# A nanobody against a phage protein

The target is a phage protein from Pseudomonadota, or possibly one domain of it. The nanobody's site spans several strands, a helix and the neighbouring loops.

Target sequence: MSEEIKLIQPAPVLRDETGSFQHPDMPDFDEGDGDKVKAWVAEQGLKVTQARLEYADESVADRYFESGDPDFSYWEPDRPEGEGWFCLAIHDTDDGPVCWWARREVTP

Starting nanobody: QVQLVESGGGMVQPGGSLRLSCAASGFTFSRHDMSWVRRAPGKGPEWVSTIWSEYGLESYAESVEGRFTISRDNAKNTLYLQMNSLKPEDTALYYCAKGPPNYPYYEYDYWGQGTQVTVSS

Predicted complex (target, then binder):
Amino acid sequence: MSEEIKLIQPAPVLRDETGSFQHPDMPDFDEGDGDKVKAWVAEQGLKVTQARLEYADESVADRYFESGDPDFSYWEPDRPEGEGWFCLAIHDTDDGPVCWWARREVTP
Amino acid sequence: QVQLVESGGGMVQPGGSLRLSCAASGFTFSRHDMSWVRRAPGKGPEWVSTIWSEYGLESYAESVEGRFTISRDNAKNTLYLQMNSLKPEDTALYYCAKGPPNYPYYEYDYWGQGTQVTVSS
């Protein structure tokens, strides 16, 4: 049981009332945990990328940043190019909301 | 105002290496994701790599994975791309851009004039 590594799988993106989501099998990481995040990503065999609301369509970005409202549930994060991407997290940051996408590493 | 100036391009043989630099000014460099994008002759922009401000994660296009390394020096406001094992298909004008991958067109409001990389046998 404790020796088995469970590979994270795509899960339904169930966002809360502000639009936040964290994959149930993703560990909780703190701001200073960059090394731990990179190690976990490597252990899982994932490629990761992010989308930011700041760079979304102008109407979406203007709505969020001009309103002062913490609600970003109307933002649909852009899916990265290619197949197999699934969402790990959607959360706010000092520079606005971000969405983490992950994909299983592809062998040739 | 945002300014990005790329340098470090040149002519190399296949298998060679180059290190590109991008001097940035006019914004808080350390708070922003930065990307390398390239444009081969007669083709549209192709995303190469991004370094994310959150956690310092790096992501790469499949075509360059294992050969290119993106990095940044926040004290110098400088973005780098170390390119190893260069191939003729890497020949392109390389731009640094402020922001993450901008799918589907990879067009940015702020990018430099580019630096030419030519890999010829």
């Amino acid at each position: 049981m404790s020796e088995e590594i469970k590979l994270i799988q795509p899960a339904p993106v169930l966002r809360d009332e502000t639009g936040s989501f964290q994959h149930p099998d993703m560990p909780d990481f703190d701001e200073g945990d960059g090394d731990k995040v990179k190690a976990w990503v490597a252990e899982q065999g994932l490629k990761v990328t992010q989308a930011r609301l700041e760079y979304a369509d102008e109407s979406v970005a203007d709505r969020y940043f001009e309103s002062g409202d913490p609600d970003f549930s109307y933002w649909e994060p852009d899916r990265p190019e290619g197949e197999g991407w699934f969402c790990l997290a959607i959360h706010d940051t000092d520079d606005g909301p971000v969405c983490w996408w992950a994909r299983r590493e592809v062998t040739p | 105002q945002v300014q990005l100036v790329e340098s470090g391009g040149g002519m190399v043989q296949p298998g060679g290496s180059l290190r590109l630099s991008c001097a940035a000014s006019g914004f808080t460099f350390s708070r922003h994701d930065m990307s390398w994008v390239r444009r081969a002759p007669g083709k549209g922009p192709e995303w190469v790599s991004t370094i994310w401000s959150e956690y310092g994660l790096e992501s790469y296009a499949e075509s360059v994975e294992g050969r290119f390394t993106i990095s940044r020096d926040n004290a110098k406001n400088t973005l780098y791309l170390q390119m190893n094992s260069l191939k003729p298909e890497d020949t392109a004008l390389y731009y640094c851009a402020k922001g993450p991958p901008n799918y589907p067109y990879y067009e940015y409001d702020y990018w430099g004039q580019g630096t030419q990389v030519t890999v010829s046998s």

Residues are numbered sequentially along each chain, without an antibody numbering scheme. Every structure and binding outcome here is a computed prediction, not a measurement.

## CDR3 and CDR2 at the target surface

The first mutant is P100A, in CDR3, where the binder's proline rests against target Tyr55. In this variant, predicted recognition of the target is greatly improved over the start, and it becomes the current lead. Alanine keeps the contact, while binder Asp33 gains a hydrogen bond to target Tyr55 and binder Arg31 a salt bridge to target Asp95. Removing the rigid proline may let the loops settle more favorably.

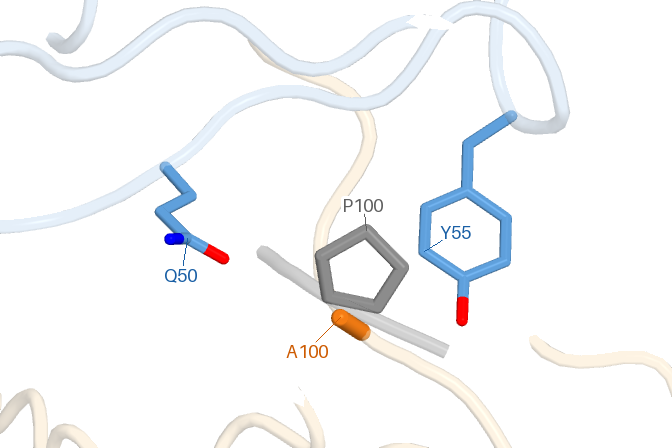
P100A near target Gln50 and Tyr55, with the old side chain gray, the new one orange and target residues blue. Here and below, any dashes link polar atoms that lie close in one sampled model; the text follows the consensus of the predictions, so the two can differ.

Y55F+Y103W alters two binder tyrosines. Tyr55, in CDR2, hydrogen-bonds to the backbone of target Phe29 and Asp30, while Tyr103, in CDR3, bonds to target Thr49. The pair seems to hurt predicted binding and is dropped. Trp103 keeps its bond, but Phe55 lacks a hydroxyl and loses those to the backbone. That is a plausible cause, though neither substitution is tested alone.

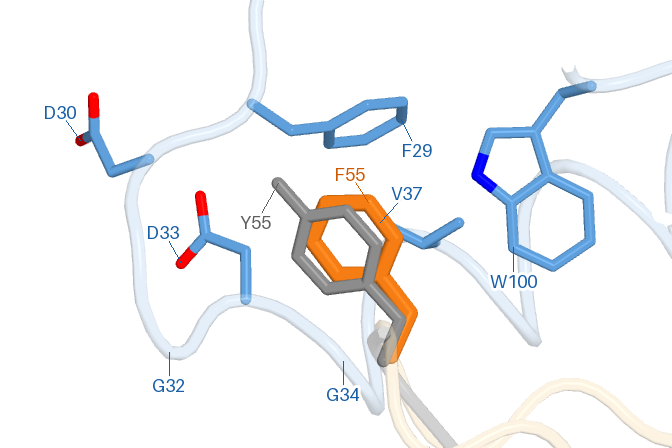
Y55F with target Phe29, Asp30, Gly34, Val37 and Trp100.

Y55E replaces the same CDR2 tyrosine, whose ring lies against target Gly34, Val37 and Trp100. This variant is expected to bind far less tightly than the current lead, and it has no reliable modelled placement. Glutamate probably suffers from both losing the ring and bringing negative charge to an acidic target loop.

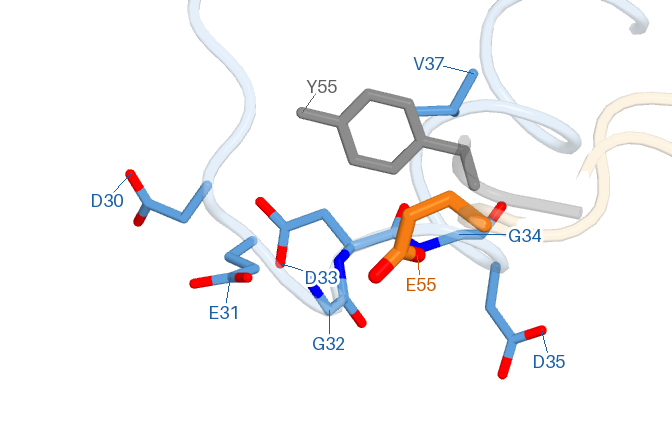
Y55E laid onto the earlier design's pose, near target Asp30, Glu31, Asp33 and Asp35.

## From CDR1 to the target's strands

R31N removes the CDR1 arginine that pairs with target Asp95. Placed in the current lead, it leaves predicted binding about where it was, and Arg31 stays. Asparagine only grazes the aspartate, suggesting that the salt bridge adds little.

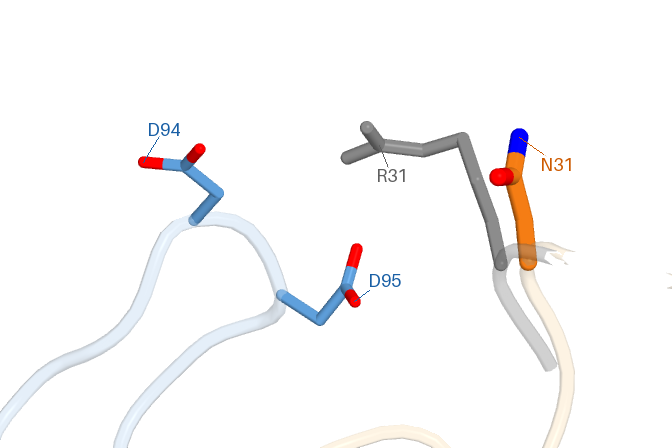
R31N beside target Asp94 and Asp95.

Let's talk about E54L, in CDR2, where the glutamate hydrogen-bonds to target Gln50, His91 and Trp100. It helps predicted binding and joins P100A in the current lead. Leucine gives up those bonds and sits against target Gln50 and Val98. Stripping water from a charged group may cost more here than its hydrogen bonds repay.

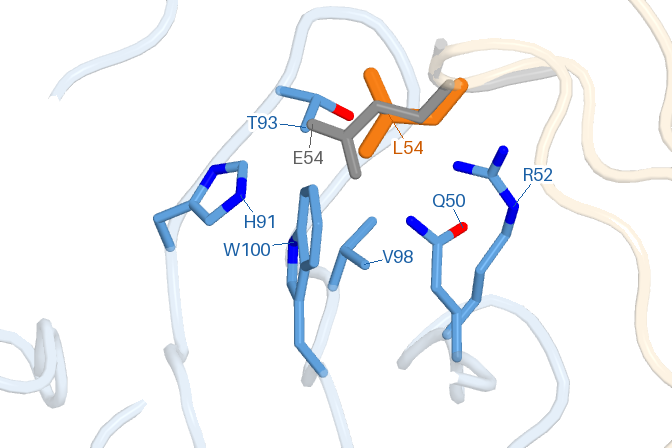
E54L among target Gln50, His91, Val98 and Trp100.

## Along CDR2 and CDR3

A100Y enlarges the binder alanine touching target Tyr55. With it in place, the binder roughly matches the current lead in the model, so alanine stays. Tyrosine keeps the contact, while binder Tyr103 shifts toward target Asp57. Since small and large residues both serve, proline's drawback is probably its backbone constraint.

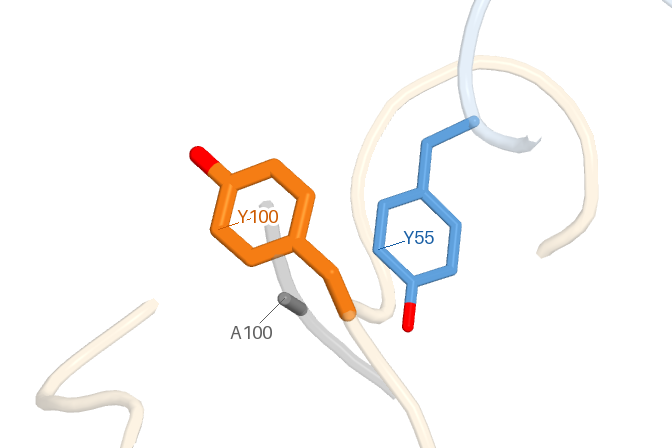
A100Y beside target Tyr55.

E58Y changes a CDR2 glutamate that only brushes target Val48. In this variant, predicted recognition is poorer than in the current lead. Tyrosine makes glancing contact with target Lys38 and Val48, and binder Tyr103 loses its packing against target Thr49. These small changes do not clearly explain the decline.

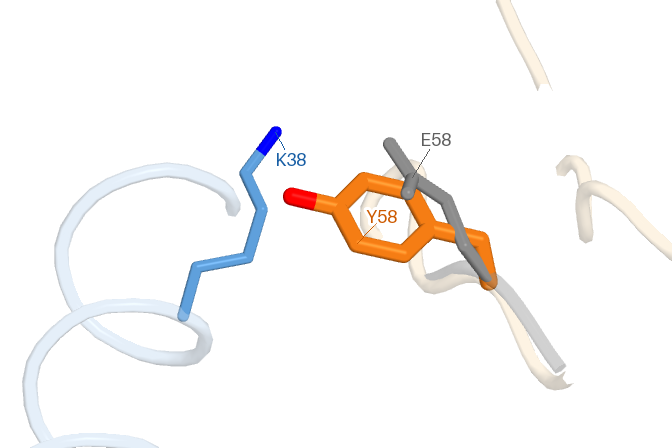
E58Y near target Lys38.

L54Y puts a ring where the binder's leucine meets target Gln50 and Val98. It appears to weaken modelled binding. Tyrosine additionally reaches target His91, Thr93 and Trp100, but binder Leu57 loses target Val37, and binder Tyr103 loses target Thr49. The extra bulk may push other parts of the interface out of position.

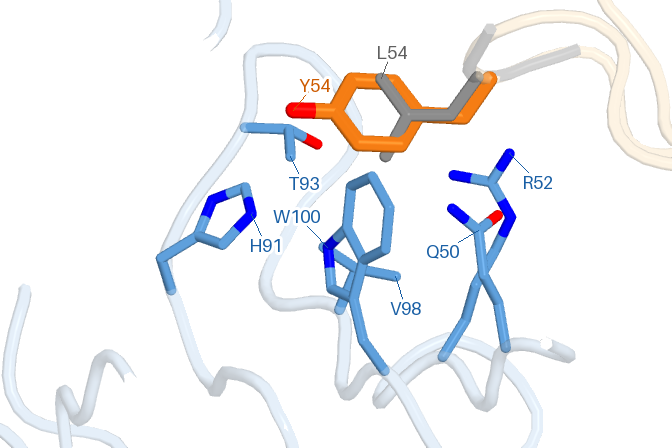
L54Y among target Gln50, His91, Thr93, Val98 and Trp100.

L57F+Y103F changes binder Leu57, which contacts target Val37, Gln50 and Trp100, and binder Tyr103, which contacts target Thr49, Arg79 and Pro80. The variant is expected to bind less tightly than the current lead. Phe57 reaches further along the target helix, but Phe103 cannot hydrogen-bond to Thr49 and holds no lasting contact. Either substitution could be responsible.

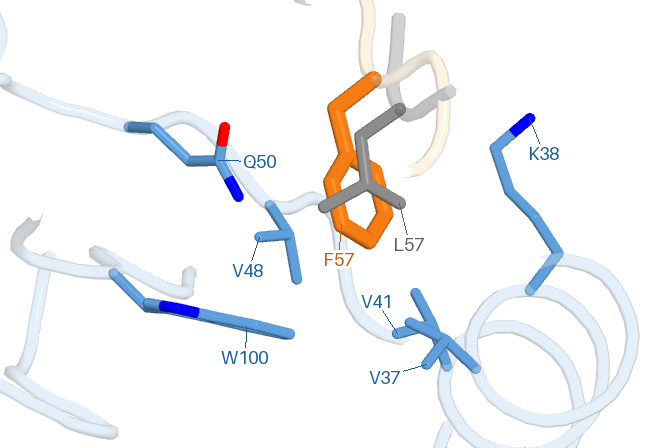
L57F with target Val37, Lys38, Val41, Val48 and Trp100.

P101D replaces a CDR3 proline that just skims target Tyr55. Placed in the current lead, it leaves computed binding essentially unchanged and is not kept. Aspartate finds no stable partner, consistent with a peripheral position.

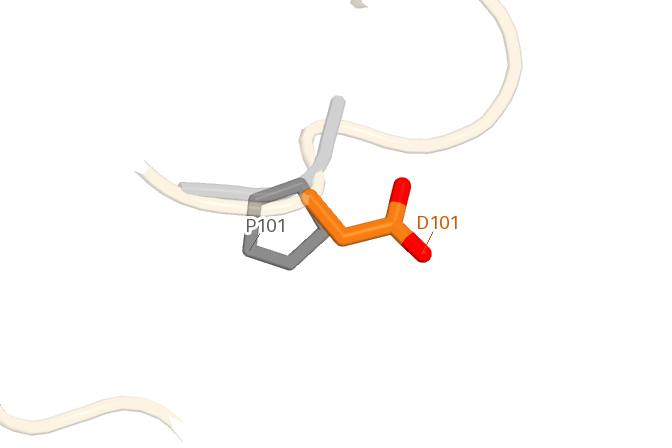
P101D, with no target residue close enough to draw.

Now consider W52F+Y103Q. Binder Trp52, in CDR2, lies against target Gln50, while binder Tyr103 bonds to target Thr49. The pair helps predicted binding, and both enter the current lead. Phe52 retains the Gln50 contact. Gln103 hydrogen-bonds to the backbone of that same target residue and meets target Ala51 and Tyr55. Binder Pro104 now reaches target Asp78, and binder Tyr105 reaches target Ala56 and Asp57. The smaller side chains may let CDR3 reseat, but the credit belongs to the pair.

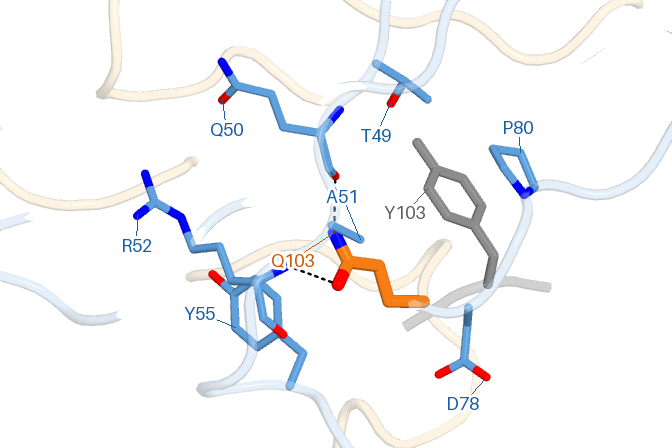
Y103Q with target Thr49, Gln50, Ala51, Tyr55 and Pro80.

## The surface around target Trp100

L54K+L57Y replaces two binder leucines that together cover target Val37, Gln50, Val98 and Trp100. With both in place, the binder is predicted to underperform the current lead by a wide margin. No dependable bound arrangement emerges. A charge near nonpolar surface, added bulk, or both may be at fault.

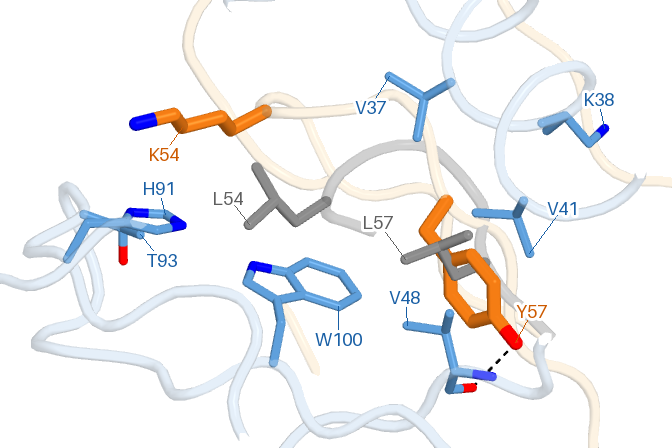
L54K+L57Y with target Val37, Val48, His91 and Trp100.

L54E returns glutamate to the binder position facing target Gln50 and Val98. Predicted recognition is poorer than in the current lead, even though the hydrogen bonds to target Gln50, His91 and Trp100 return. This again suggests that a moderately sized nonpolar side chain suits the spot better.

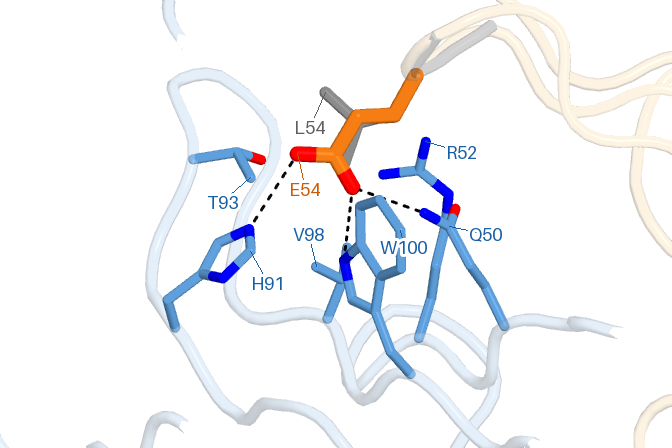
L54E among target Gln50, His91, Val98 and Trp100.

## Around target Tyr55 and its neighbours

G99Y adds a side chain to a CDR3 glycine in marginal contact with target Tyr55. It seems to hurt predicted binding severely. The new tyrosine makes no persistent contact, and binder Asp33 loses its packing against target Arg52 and its hydrogen bond to target Tyr55. Glycine may provide room or a backbone shape that the loops need.

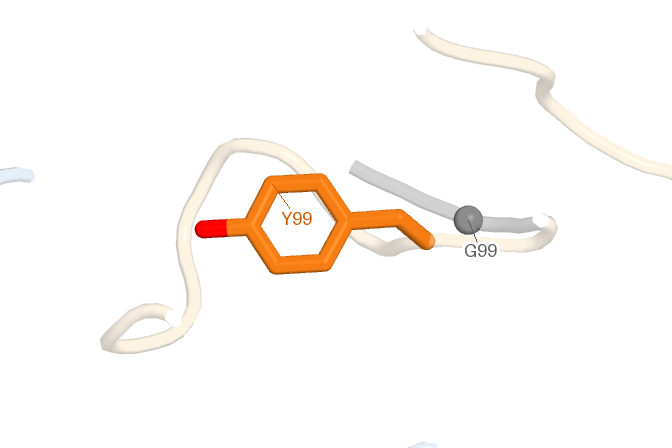
G99Y, with the old binder laid onto the new pose and no target residue close enough to draw.

L57Q+Y105F changes the binder leucine on target Val37, Gln50 and Trp100, and the binder tyrosine on target Ala56 and Asp57. This variant is expected to bind far less tightly than the current lead. Gln57 still touches Val37 and Trp100, but Phe105 disengages, and binder Gln103 loses its bond to the target backbone. Added polarity at 57 and the missing hydroxyl at 105 are both plausible causes.

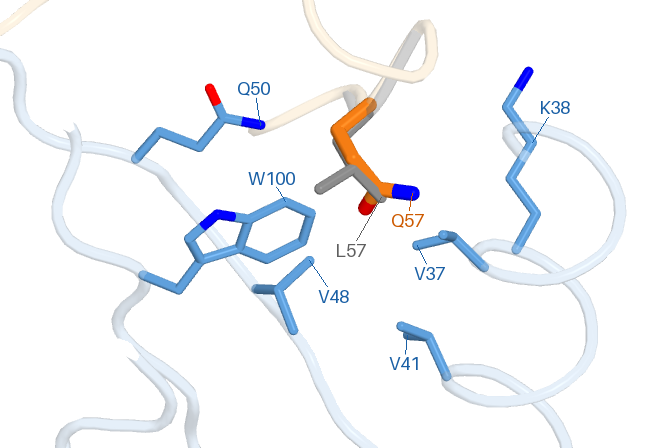
L57Q with target Val37, Val48, Gln50 and Trp100.

D33E lengthens the CDR1 aspartate that forms a salt bridge with target Arg52 and a hydrogen bond with target Tyr55. Placed in the current lead, it shifts predicted binding sharply for the worse. Glutamate preserves the salt bridge but loses the hydrogen bond, suggesting that reach matters as well as charge.

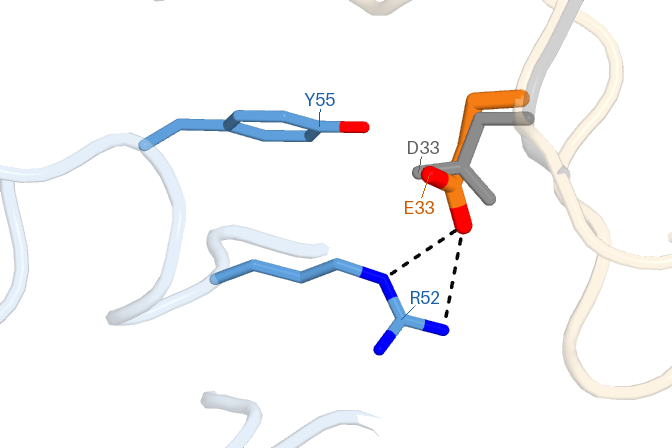
D33E beside target Arg52 and Tyr55.

## The whole interface

The best design carries P100A+E54L+W52F+Y103Q and is predicted to bind far better than the start.

Final sequence: QVQLVESGGGMVQPGGSLRLSCAASGFTFSRHDMSWVRRAPGKGPEWVSTIFSLYGLESYAESVEGRFTISRDNAKNTLYLQMNSLKPEDTALYYCAKGAPNQPYYEYDYWGQGTQVTVSS

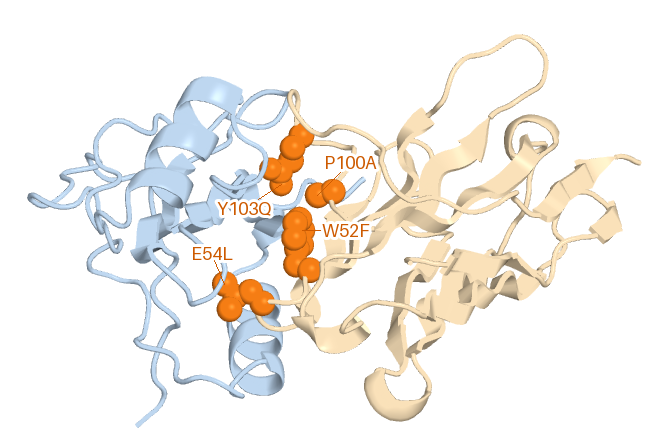
The final complex, with the target pale blue, the binder pale orange and side chains that differ from the start as orange spheres.

In CDR1, the predictions favor a short acidic Asp33 engaging target Arg52 and Tyr55. In CDR2, they favor leucines at 54 and 57 over the target's strands and helix, and a tyrosine at 55 whose hydroxyl reaches the target backbone. Binder Phe52 and Gln103 are favored together around target Gln50, with binder Tyr105 extending the contact. The evidence for binder positions 52, 57, 103 and 105 comes only from paired substitutions.

In CDR3, the models also prefer glycine at 99 and accept alanine or tyrosine at 100, while binder positions 31 and 101 tolerate the changes tried. They disfavor proline at 100, tyrosine at 54, 58 or 99, and glutamate at 33, 54 or 55, even where such a residue offers extra contacts.